# Mutating a nanobody against a DUF3006 domain-containing protein

The nanobody covered a surface of strands, loops and a short stretch of helix on a DUF3006 domain-containing protein from Bacillaceae. Nonpolar side chains lay there among charged groups and exposed backbone. All structures and outcomes here were model predictions, and experiments might show something different.

Target sequence: MNKYRLDRFEGTFAILVHEEAGGNELPVLKERLVASAKPGDILIIDFDSMGSLKHVEILPEVKKMENA

Starting nanobody: QVQLVESGGGSVQAGGSLRLSCAASGTISSIYNIGWFRQAPGKEREGVAALETGDSDSYYADSVKGRFTVSLDNAKNTVYLQMNSLKPEDTALYYCAATTLYRDSSGRPNRIVYWGQGTQVTVSA

Computed backbone of the complex, before any changes:
């Protein structure tokens, strides 16, 4: 599984940053993410053997500031 | 490695049309998503159109709806952006991005994106 930070939206795309790959940016269509994903979220993404997006979940952050 | 080469940019009067091409070359096993982005001087980059090969669906930003059409020529590994009814606010550097399968050193499937160098579109009033 891979960790990405949702950095921003650019039109119909969400721009994900691969935390473990030197910060490479990966554009993904917004509709392929869970609807609650927001900039700043850490996403766990699983790809199938053909490279298709198989699973997306938001990594919970227990100490985050809810209103900051 | 994958290389993307955009072409078809140029100058046109408002109301005109241009067709951009994004040709992919190199060692490609499959392309999952091709998107067109644009950036005008002093503006943030925006994605304007996308084609997802798995769904055969195309996606558009509201600002270009009904005017831009994305299509794919599988035989040439080339994606096109047909731009009709161009407006001065469409003036920007346009570039494509392609997302392909990448397997890390452990063989785990992932995605990697490749970006083109861009082609300028200028629309005069």
């Amino acid at each position: 599984m891979n960790k990405y930070r949702l950095d921003r939206f650019e039109g119909t795309f969400a721009i994900l940053v691969h935390e473990e790959a030197g910060g490479n940016e990966l554009p993904v269509l917004k509709e392929r993410l869970v609807a609650s994903a927001k900039p700043g979220d850490i996403l766990i993404i699983d790809f199938d053997s053909m490279g298709s997006l198989k699973h997306v979940e938001i990594l919970p952050e227990v100490k985050k500031m809810e209103n900051a | 490695q994958v290389q993307l080469v955009e072409s078809g940019g140029g100058s046109v009067q408002a109301g005109g049309s241009l067709r951009l091409s994004c040709a992919a070359s190199g060692t490609i096993s499959s392309i999952y998503n091709i998107g067109w982005f644009r950036q005008a001087p002093g503006k943030e980059r925006e994605g304007v159109a996308a084609l997802e090969t798995g769904d055969s669906d195309s996606y558009y930003a509201d600002s270009v709806k009904g005017r831009f059409t994305v299509s794919l020529d599988n035989a040439k590994n080339t994606v096109y952006l047909q731009m009709n009814s161009l407006k001065p606010e469409d003036t920007a550097l346009y570039y494509c991005a392609a997302t392909t399968l990448y397997r890390d050193s452990s063989g785990r499937p992932n995605r990697i994106v490749y970006w083109g160098q861009g082609t300028q579109v200028t629309v005069s009033a």

Residues were numbered sequentially along each chain, without an antibody numbering scheme. At the start, the binder's CDR2 lay against target F13, L29, E31 and R32, while CDR1 and CDR3 reached the target's D48–G51 loop. CDR3 also met target N2, Y4, L26, P27 and F47. All mutations were in the binder.

## Round 1: R103G

R103 in CDR3 hydrogen-bonded to the backbone of target S49. The binder with R103G was expected to bind less avidly than the starting design, and the mutation was dropped.

No reliable pose emerged. Glycine may have cost that bond or made CDR3 too flexible.

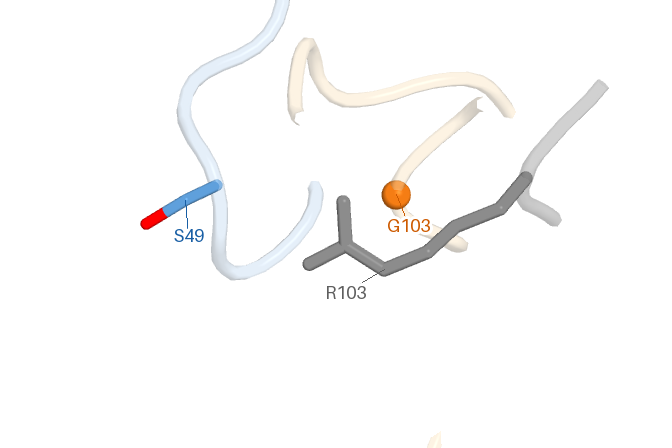
R103G laid onto the earlier pose near target S49, with the old side chain gray, the new residue orange and the target blue. The close-ups each come from a single predicted structure, whose polar contacts are dashed; the discussion ignores those that don't recur across predictions.

## Round 2: I34F/T99I/L101A/P109Y

I34 in CDR1 had no lasting target contact. In CDR3, T99 grazed target L26 and P27, L101 brushed S49–G51, and P109 rested on F47, D48 and S49. When introduced together, the mutations improved predicted binding, and all four were carried forward.

I99 now packed against target P27, while Y109 kept proline's contacts and added a backbone hydrogen bond to target N2. F34 and A101 gained nothing, and binder Y32 left target M50 for S52. A better nonpolar match to P27 and the added bond were plausible contributors, though neither was isolated.

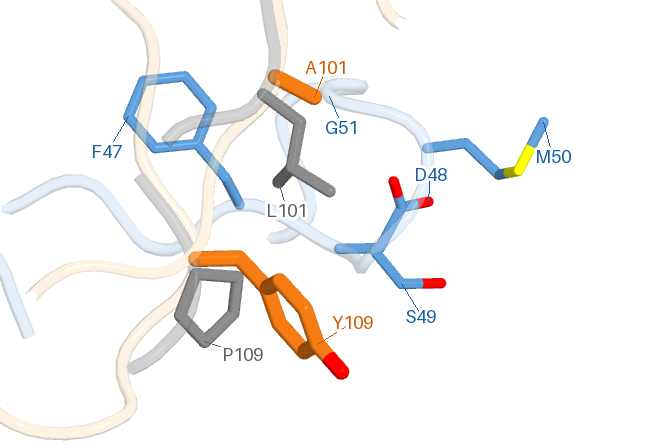
P109Y and L101A beside target F47, D48, S49, M50 and G51.

## Round 3: Y32F/R108N/I112Y

Binder Y32 lay against target G51 and S52, R108 touched M1 and hydrogen-bonded to its backbone, and I112 grazed L26. Had these mutations gone ahead, the best design so far would have remained the better predicted binder, so they were dropped.

The new contacts were uncertain. Asparagine may have been too short to reach target M1, but either aromatic substitution could also have mattered.

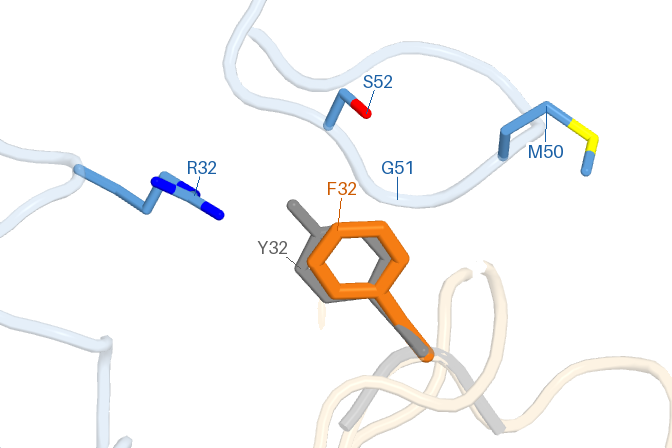
Y32F near target R32, M50, G51 and S52.

## Round 4: R111N

R111 in CDR3 lay across target L26 and F47 and hydrogen-bonded to the G51 backbone. With R111N, the modelled binder appeared to bind less tightly, and arginine stayed.

The variant could not be placed reliably. In this background, the shorter side chain perhaps failed to replace the packing supplied by arginine's long aliphatic stem.

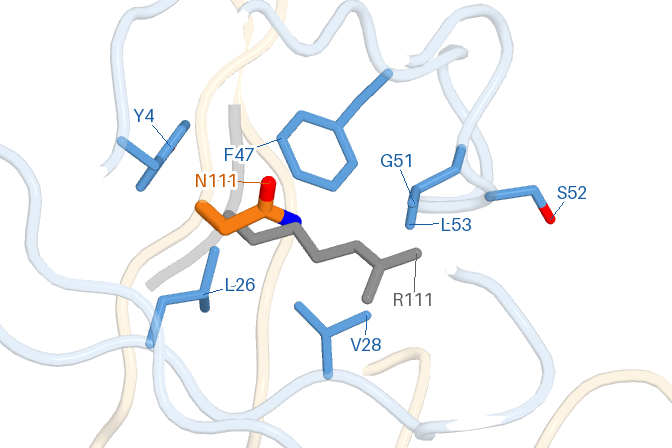
R111N among target residues including L26, F47 and G51.

## Round 5: N33F/E52W/I99W/R111M

Binder N33 brushed target L29, E52 touched L29 and formed a salt bridge with R32, I99 covered P27, and R111 met L26, F47 and G51. Predicted binding went down with this set, which was discarded.

No dependable structure showed why. E52W necessarily removed the charge pairing, and three new aromatic side chains may have crowded the interface.

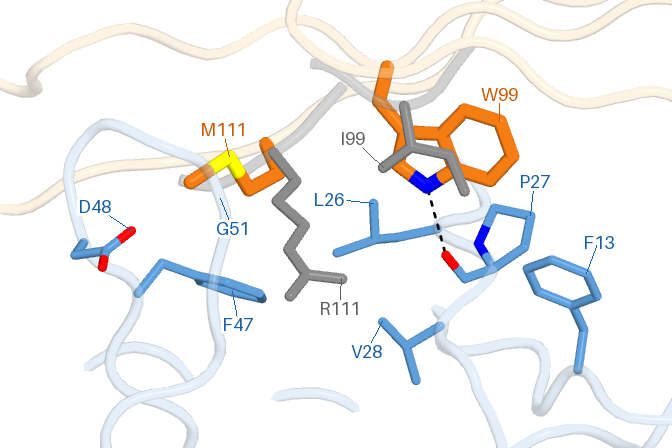
R111M and I99W near target residues including F13, L26, P27 and F47.

## Round 6: A50F/E52L/D104H/Y109V

Binder A50 sat against target F13 and L29, E52 paired with R32, D104 grazed N2, and Y109 met N2 and F47–S49. This variant was a far weaker predicted hit than the best design so far and was set aside.

Its pose was unresolved. Phenylalanine may have overfilled alanine's space, while the lost negative charge and tyrosine ring offered other explanations.

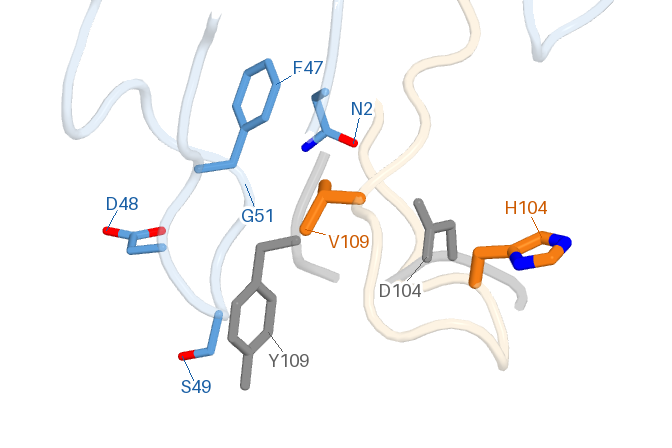
Y109V and D104H beside target N2, F47, D48, S49 and G51.

## Round 7: D55Y/R108K/R111Y

Binder D55 by now only skimmed target R32, while R108 held M1 and R111 engaged L26, F47 and G51. The binder with these mutations was expected to bind less avidly than the best design so far, and none was kept.

Contacts could not be assigned. A rigid tyrosine at 111 might have been unable to combine packing with the bond to target G51, although its effect was not separated from the others.

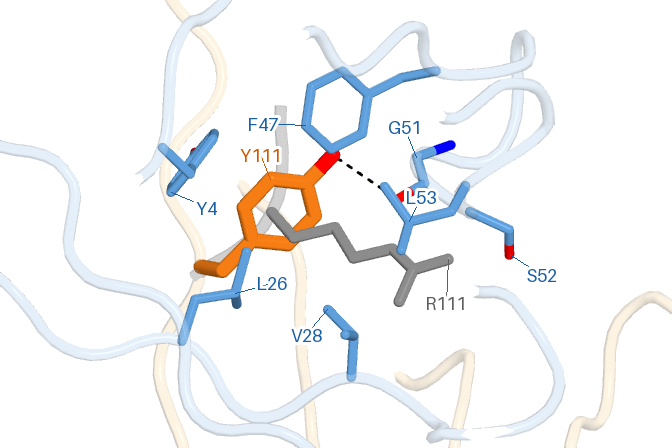
R111Y among target residues including Y4, L26, F47 and G51.

## Round 8: Y59F

Y59 in CDR2 rested on target L29 and E31. When introduced into this binder, Y59F improved predicted binding and was carried forward.

F59 kept both contacts and also packed against target R32, which gained a salt bridge from binder D57. Removing the hydroxyl may have let the arginine settle between ring and carboxylate in this background.

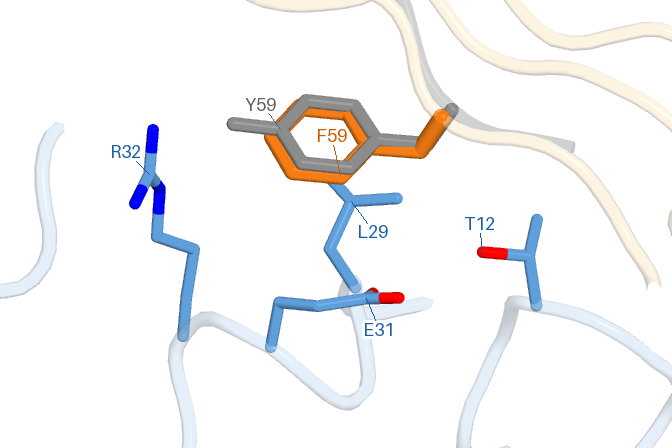
Y59F beside target T12, L29, E31 and R32.

## Round 9: A50S

The methyl group of binder A50 lay against target F13 and L29. Had A50S gone ahead, the best design so far would have been the better predicted binder by a wide margin, so alanine stayed.

No trustworthy pose was obtained. Serine added only a hydroxyl, which suggested a high cost for burying a polar group against these nonpolar side chains.

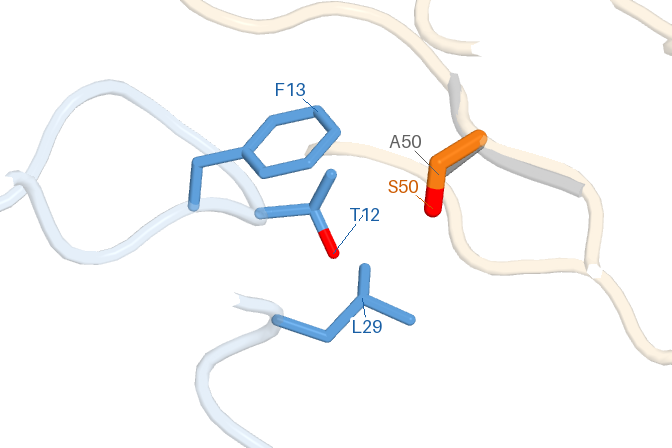
A50S laid onto the earlier pose near target T12, F13 and L29.

## Round 10: A50I/F59V/N110M

Binder A50 faced target F13 and L29, and F59 covered L29, E31 and R32. Binder N110 touched target F47 and hydrogen-bonded to N2 and Y4. With these mutations, the modelled binder appeared to bind far less tightly, and they were dropped.

The geometry remained uncertain. Methionine lacked the amide for those hydrogen bonds, isoleucine may have been too bulky, and valine probably covered less of the helix.

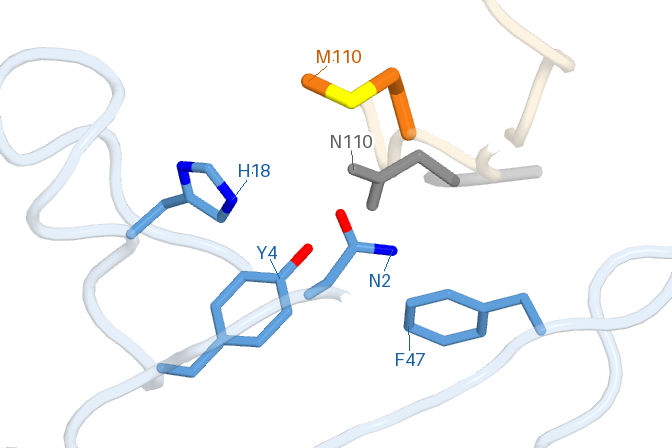
N110M laid onto the earlier pose near target N2, Y4, H18 and F47.

## Round 11: Y32N/R111N

Binder Y32 leaned on target G51 and S52, while R111 contacted L26, F47 and the G51 backbone. Predicted binding went up with this pair, and both were kept.

N32 hydrogen-bonded to the backbone of target M50. N111 preserved arginine's contacts and added packing against target G51. Since R111N alone had been unfavorable in round 4, its effect seemed to depend on context, most plausibly Y32N, although Y59F had also arrived since. Two compact amides may have fitted this loop's exposed backbone better together.

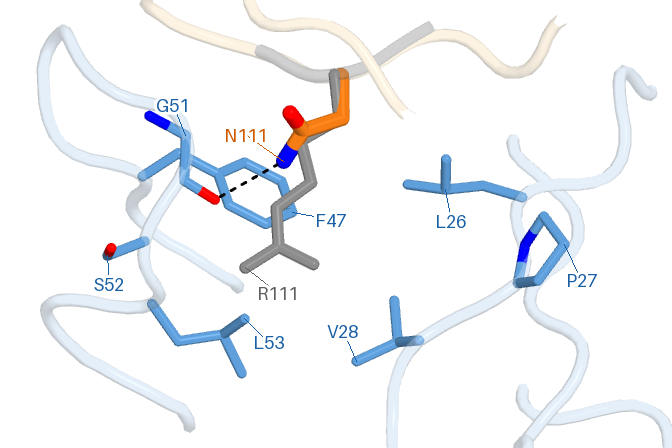
R111N beside target residues including L26, F47, G51 and S52.

## Round 12: F59Y/N110Q/I112T

Binder F59 lay on target L29 and E31, N110 engaged N2, Y4 and F47, and I112 grazed L26. The variant was a predicted hit comparable to the best design so far and was not adopted.

Y59 hydrogen-bonded to target R32, while binder D57 lost its salt bridge. Q110 kept the bonds to target N2 and Y4 but left F47, and T112 remained marginal. The gains and losses may have cancelled.

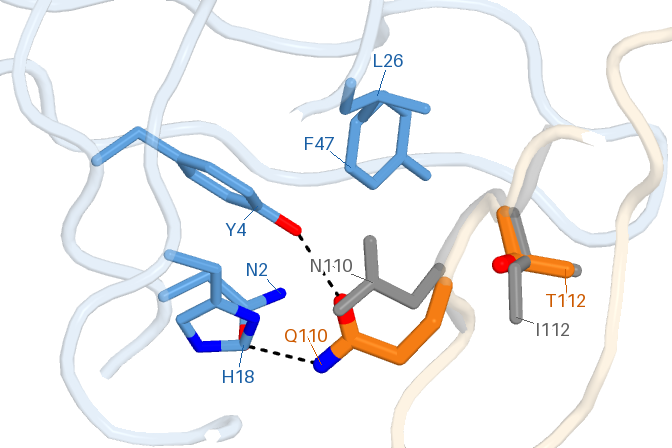
N110Q and I112T near target N2, Y4, H18, L26 and F47.

## Round 13: N32G/G35D/I99V/Y109F

Binder N32 bonded to the target's M50 backbone, G35 skimmed F13, I99 covered P27, and Y109 met N2 and F47–S49. This variant was expected to bind far less avidly than the best design so far and was discarded.

It had no reliable placement. A carboxylate beside target F13 was one plausible cause, along with the lost amide at 32 and the smaller side chain at 99.

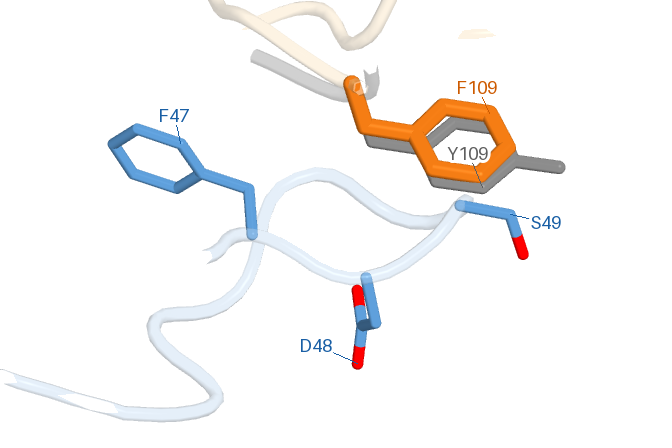
Y109F beside target F47, D48 and S49.

## Round 14: N32Y/A50N/N110Y

Binder N32 bonded to target M50, A50 faced F13 and L29, and N110 engaged N2, Y4 and F47. When introduced together, these mutations greatly impaired predicted binding and were dropped.

The new contacts were unresolved. A50N again put a larger, polar group against a nonpolar patch, while the tyrosines probably could not reproduce the asparagines' hydrogen bonds.

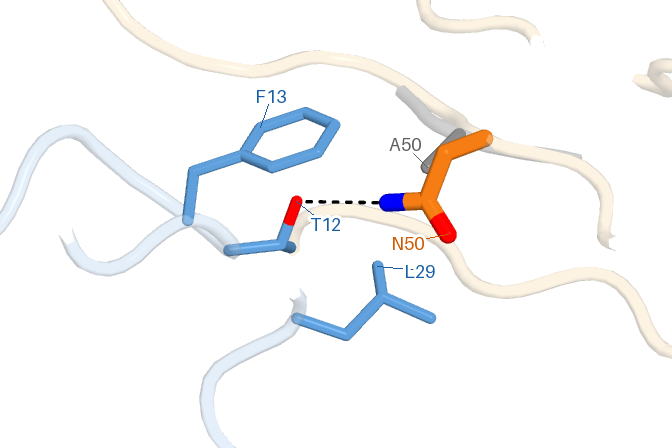
A50N near target T12, F13 and L29.

## Round 15: A101Y/Y109V/N111F

Binder A101 touched target M50, Y109 met N2 and F47–S49, and N111 lay against L26, F47 and G51. Had this set gone ahead, the best design so far would have been much the better predicted binder, so the set was rejected.

Y101 took over the site at target L26, F47 and G51, while F111 lay along N24–L26. V109 made backbone hydrogen bonds to target N2 and Y4 but lost D48 and S49. Binder N110 lost its hydrogen bonds, and R108 traded target M1 for a salt bridge with E20. The added rings seemed to have rearranged CDR3 at a cost the new contacts did not repay.

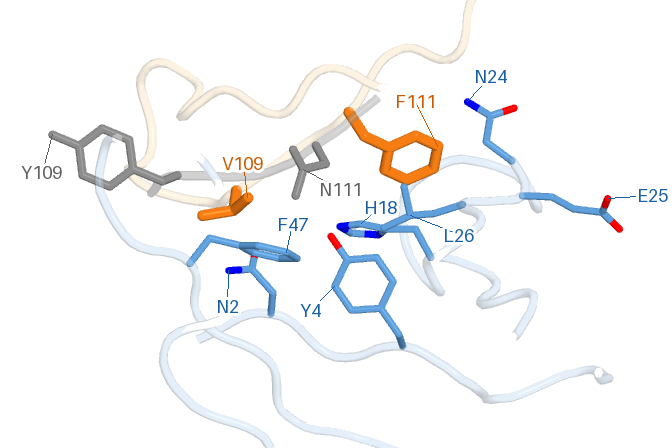
Y109V and N111F near target residues including N2, Y4, N24, L26 and F47.

## Round 16: G35Y/R108E/Y109L/V113L

Binder G35 skimmed target F13, R108 touched M1, Y109 met N2 and F47–S49, and V113 rested on P27. With these mutations, the modelled binder appeared to bind far less tightly, and none was retained.

The pose shifted. Y35 packed against target F13 and P27 and bonded to the P27 backbone, while L113 added E25. Binder I99 and N111 gained contacts with target L26 and N24, respectively. However, L109 kept only target F47, and E108 scarcely reached M1. Binder A50 and E52 left target L29, and framework G47 lost its backbone bond to target T12. The bulk at 35 may have levered the binder out of position.

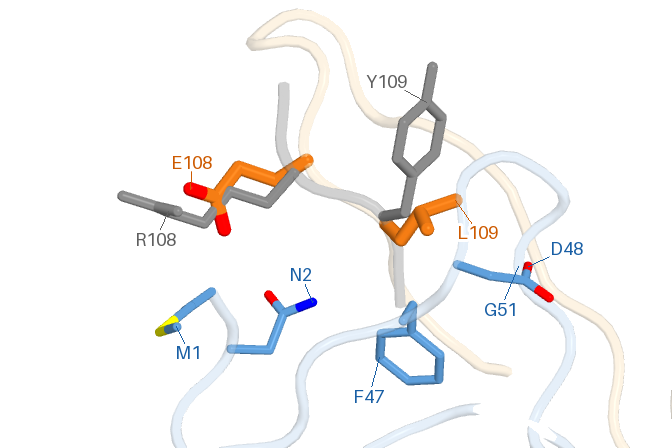
Y109L and R108E near target M1, N2, F47, D48 and G51, with the old binder laid onto the new pose.

## Round 17: N33T/F59Y/I112T

Binder N33 brushed target L29, F59 lay on L29 and E31, and I112 grazed L26. Predicted binding went up with this set, and all three were kept.

T33 made no lasting contact, and T112 stayed marginal. Y59 hydrogen-bonded to target R32, while binder D57 lost its salt bridge. Round 12 had shared F59Y/I112T without a gain, so the difference pointed to N33T, to keeping N110, or to both. The contacts did not explain any benefit from T33.

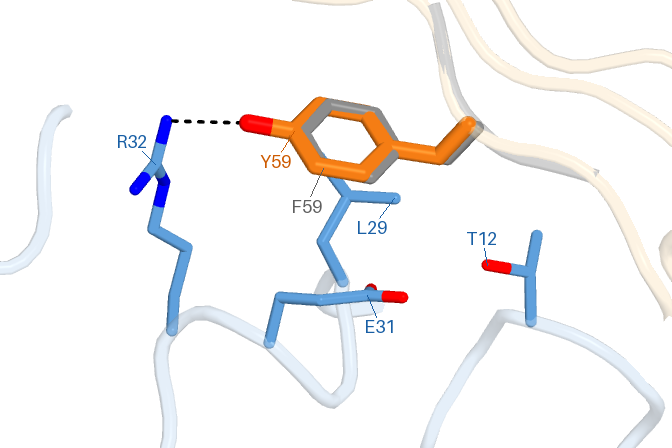
F59Y beside target T12, L29, E31 and R32.

## The final design

Round 17 gave the best design overall, predicted to bind far better than the start. It carried Y32N/N33T/I34F/T99I/L101A/P109Y/R111N/I112T.

Final nanobody: QVQLVESGGGSVQAGGSLRLSCAASGTISSINTFGWFRQAPGKEREGVAALETGDSDSYYADSVKGRFTVSLDNAKNTVYLQMNSLKPEDTALYYCAAITAYRDSSGRYNNTVYWGQGTQVTVSA

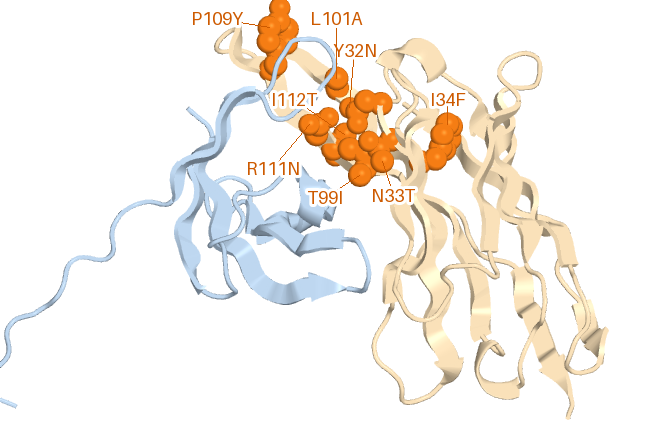
The final complex, with the target pale blue, the binder pale orange and side chains that differ from the start as orange spheres.

## What the target wanted from a binder

The predictions favored close nonpolar packing over target F13, P27 and L29, supplied by binder F37, A50, I99 and V113. Alanine at 50 was the clearest preference, since even serine alone was very costly. Around this patch, binder E52 paired with target R32, and framework R45 and G47 held target E10. An aromatic ring at binder position 59 suited the helix, with phenylalanine and tyrosine each appearing in improved designs.

Elsewhere, the predictions favored short amides: binder N110 for target N2 and Y4, and binder N32 and N111 together for the target's M50 and G51 backbone. Binder Y109 covered target F47–S49, and every set that replaced it fared far worse.

The predictions argued against polar or larger residues at binder position 50 and glycine at 103. Less certainly, because they came only in combinations, the other changes to avoid were charge or bulk at 35, loss of the acid at 52, and large rings at 101, 110 or 111.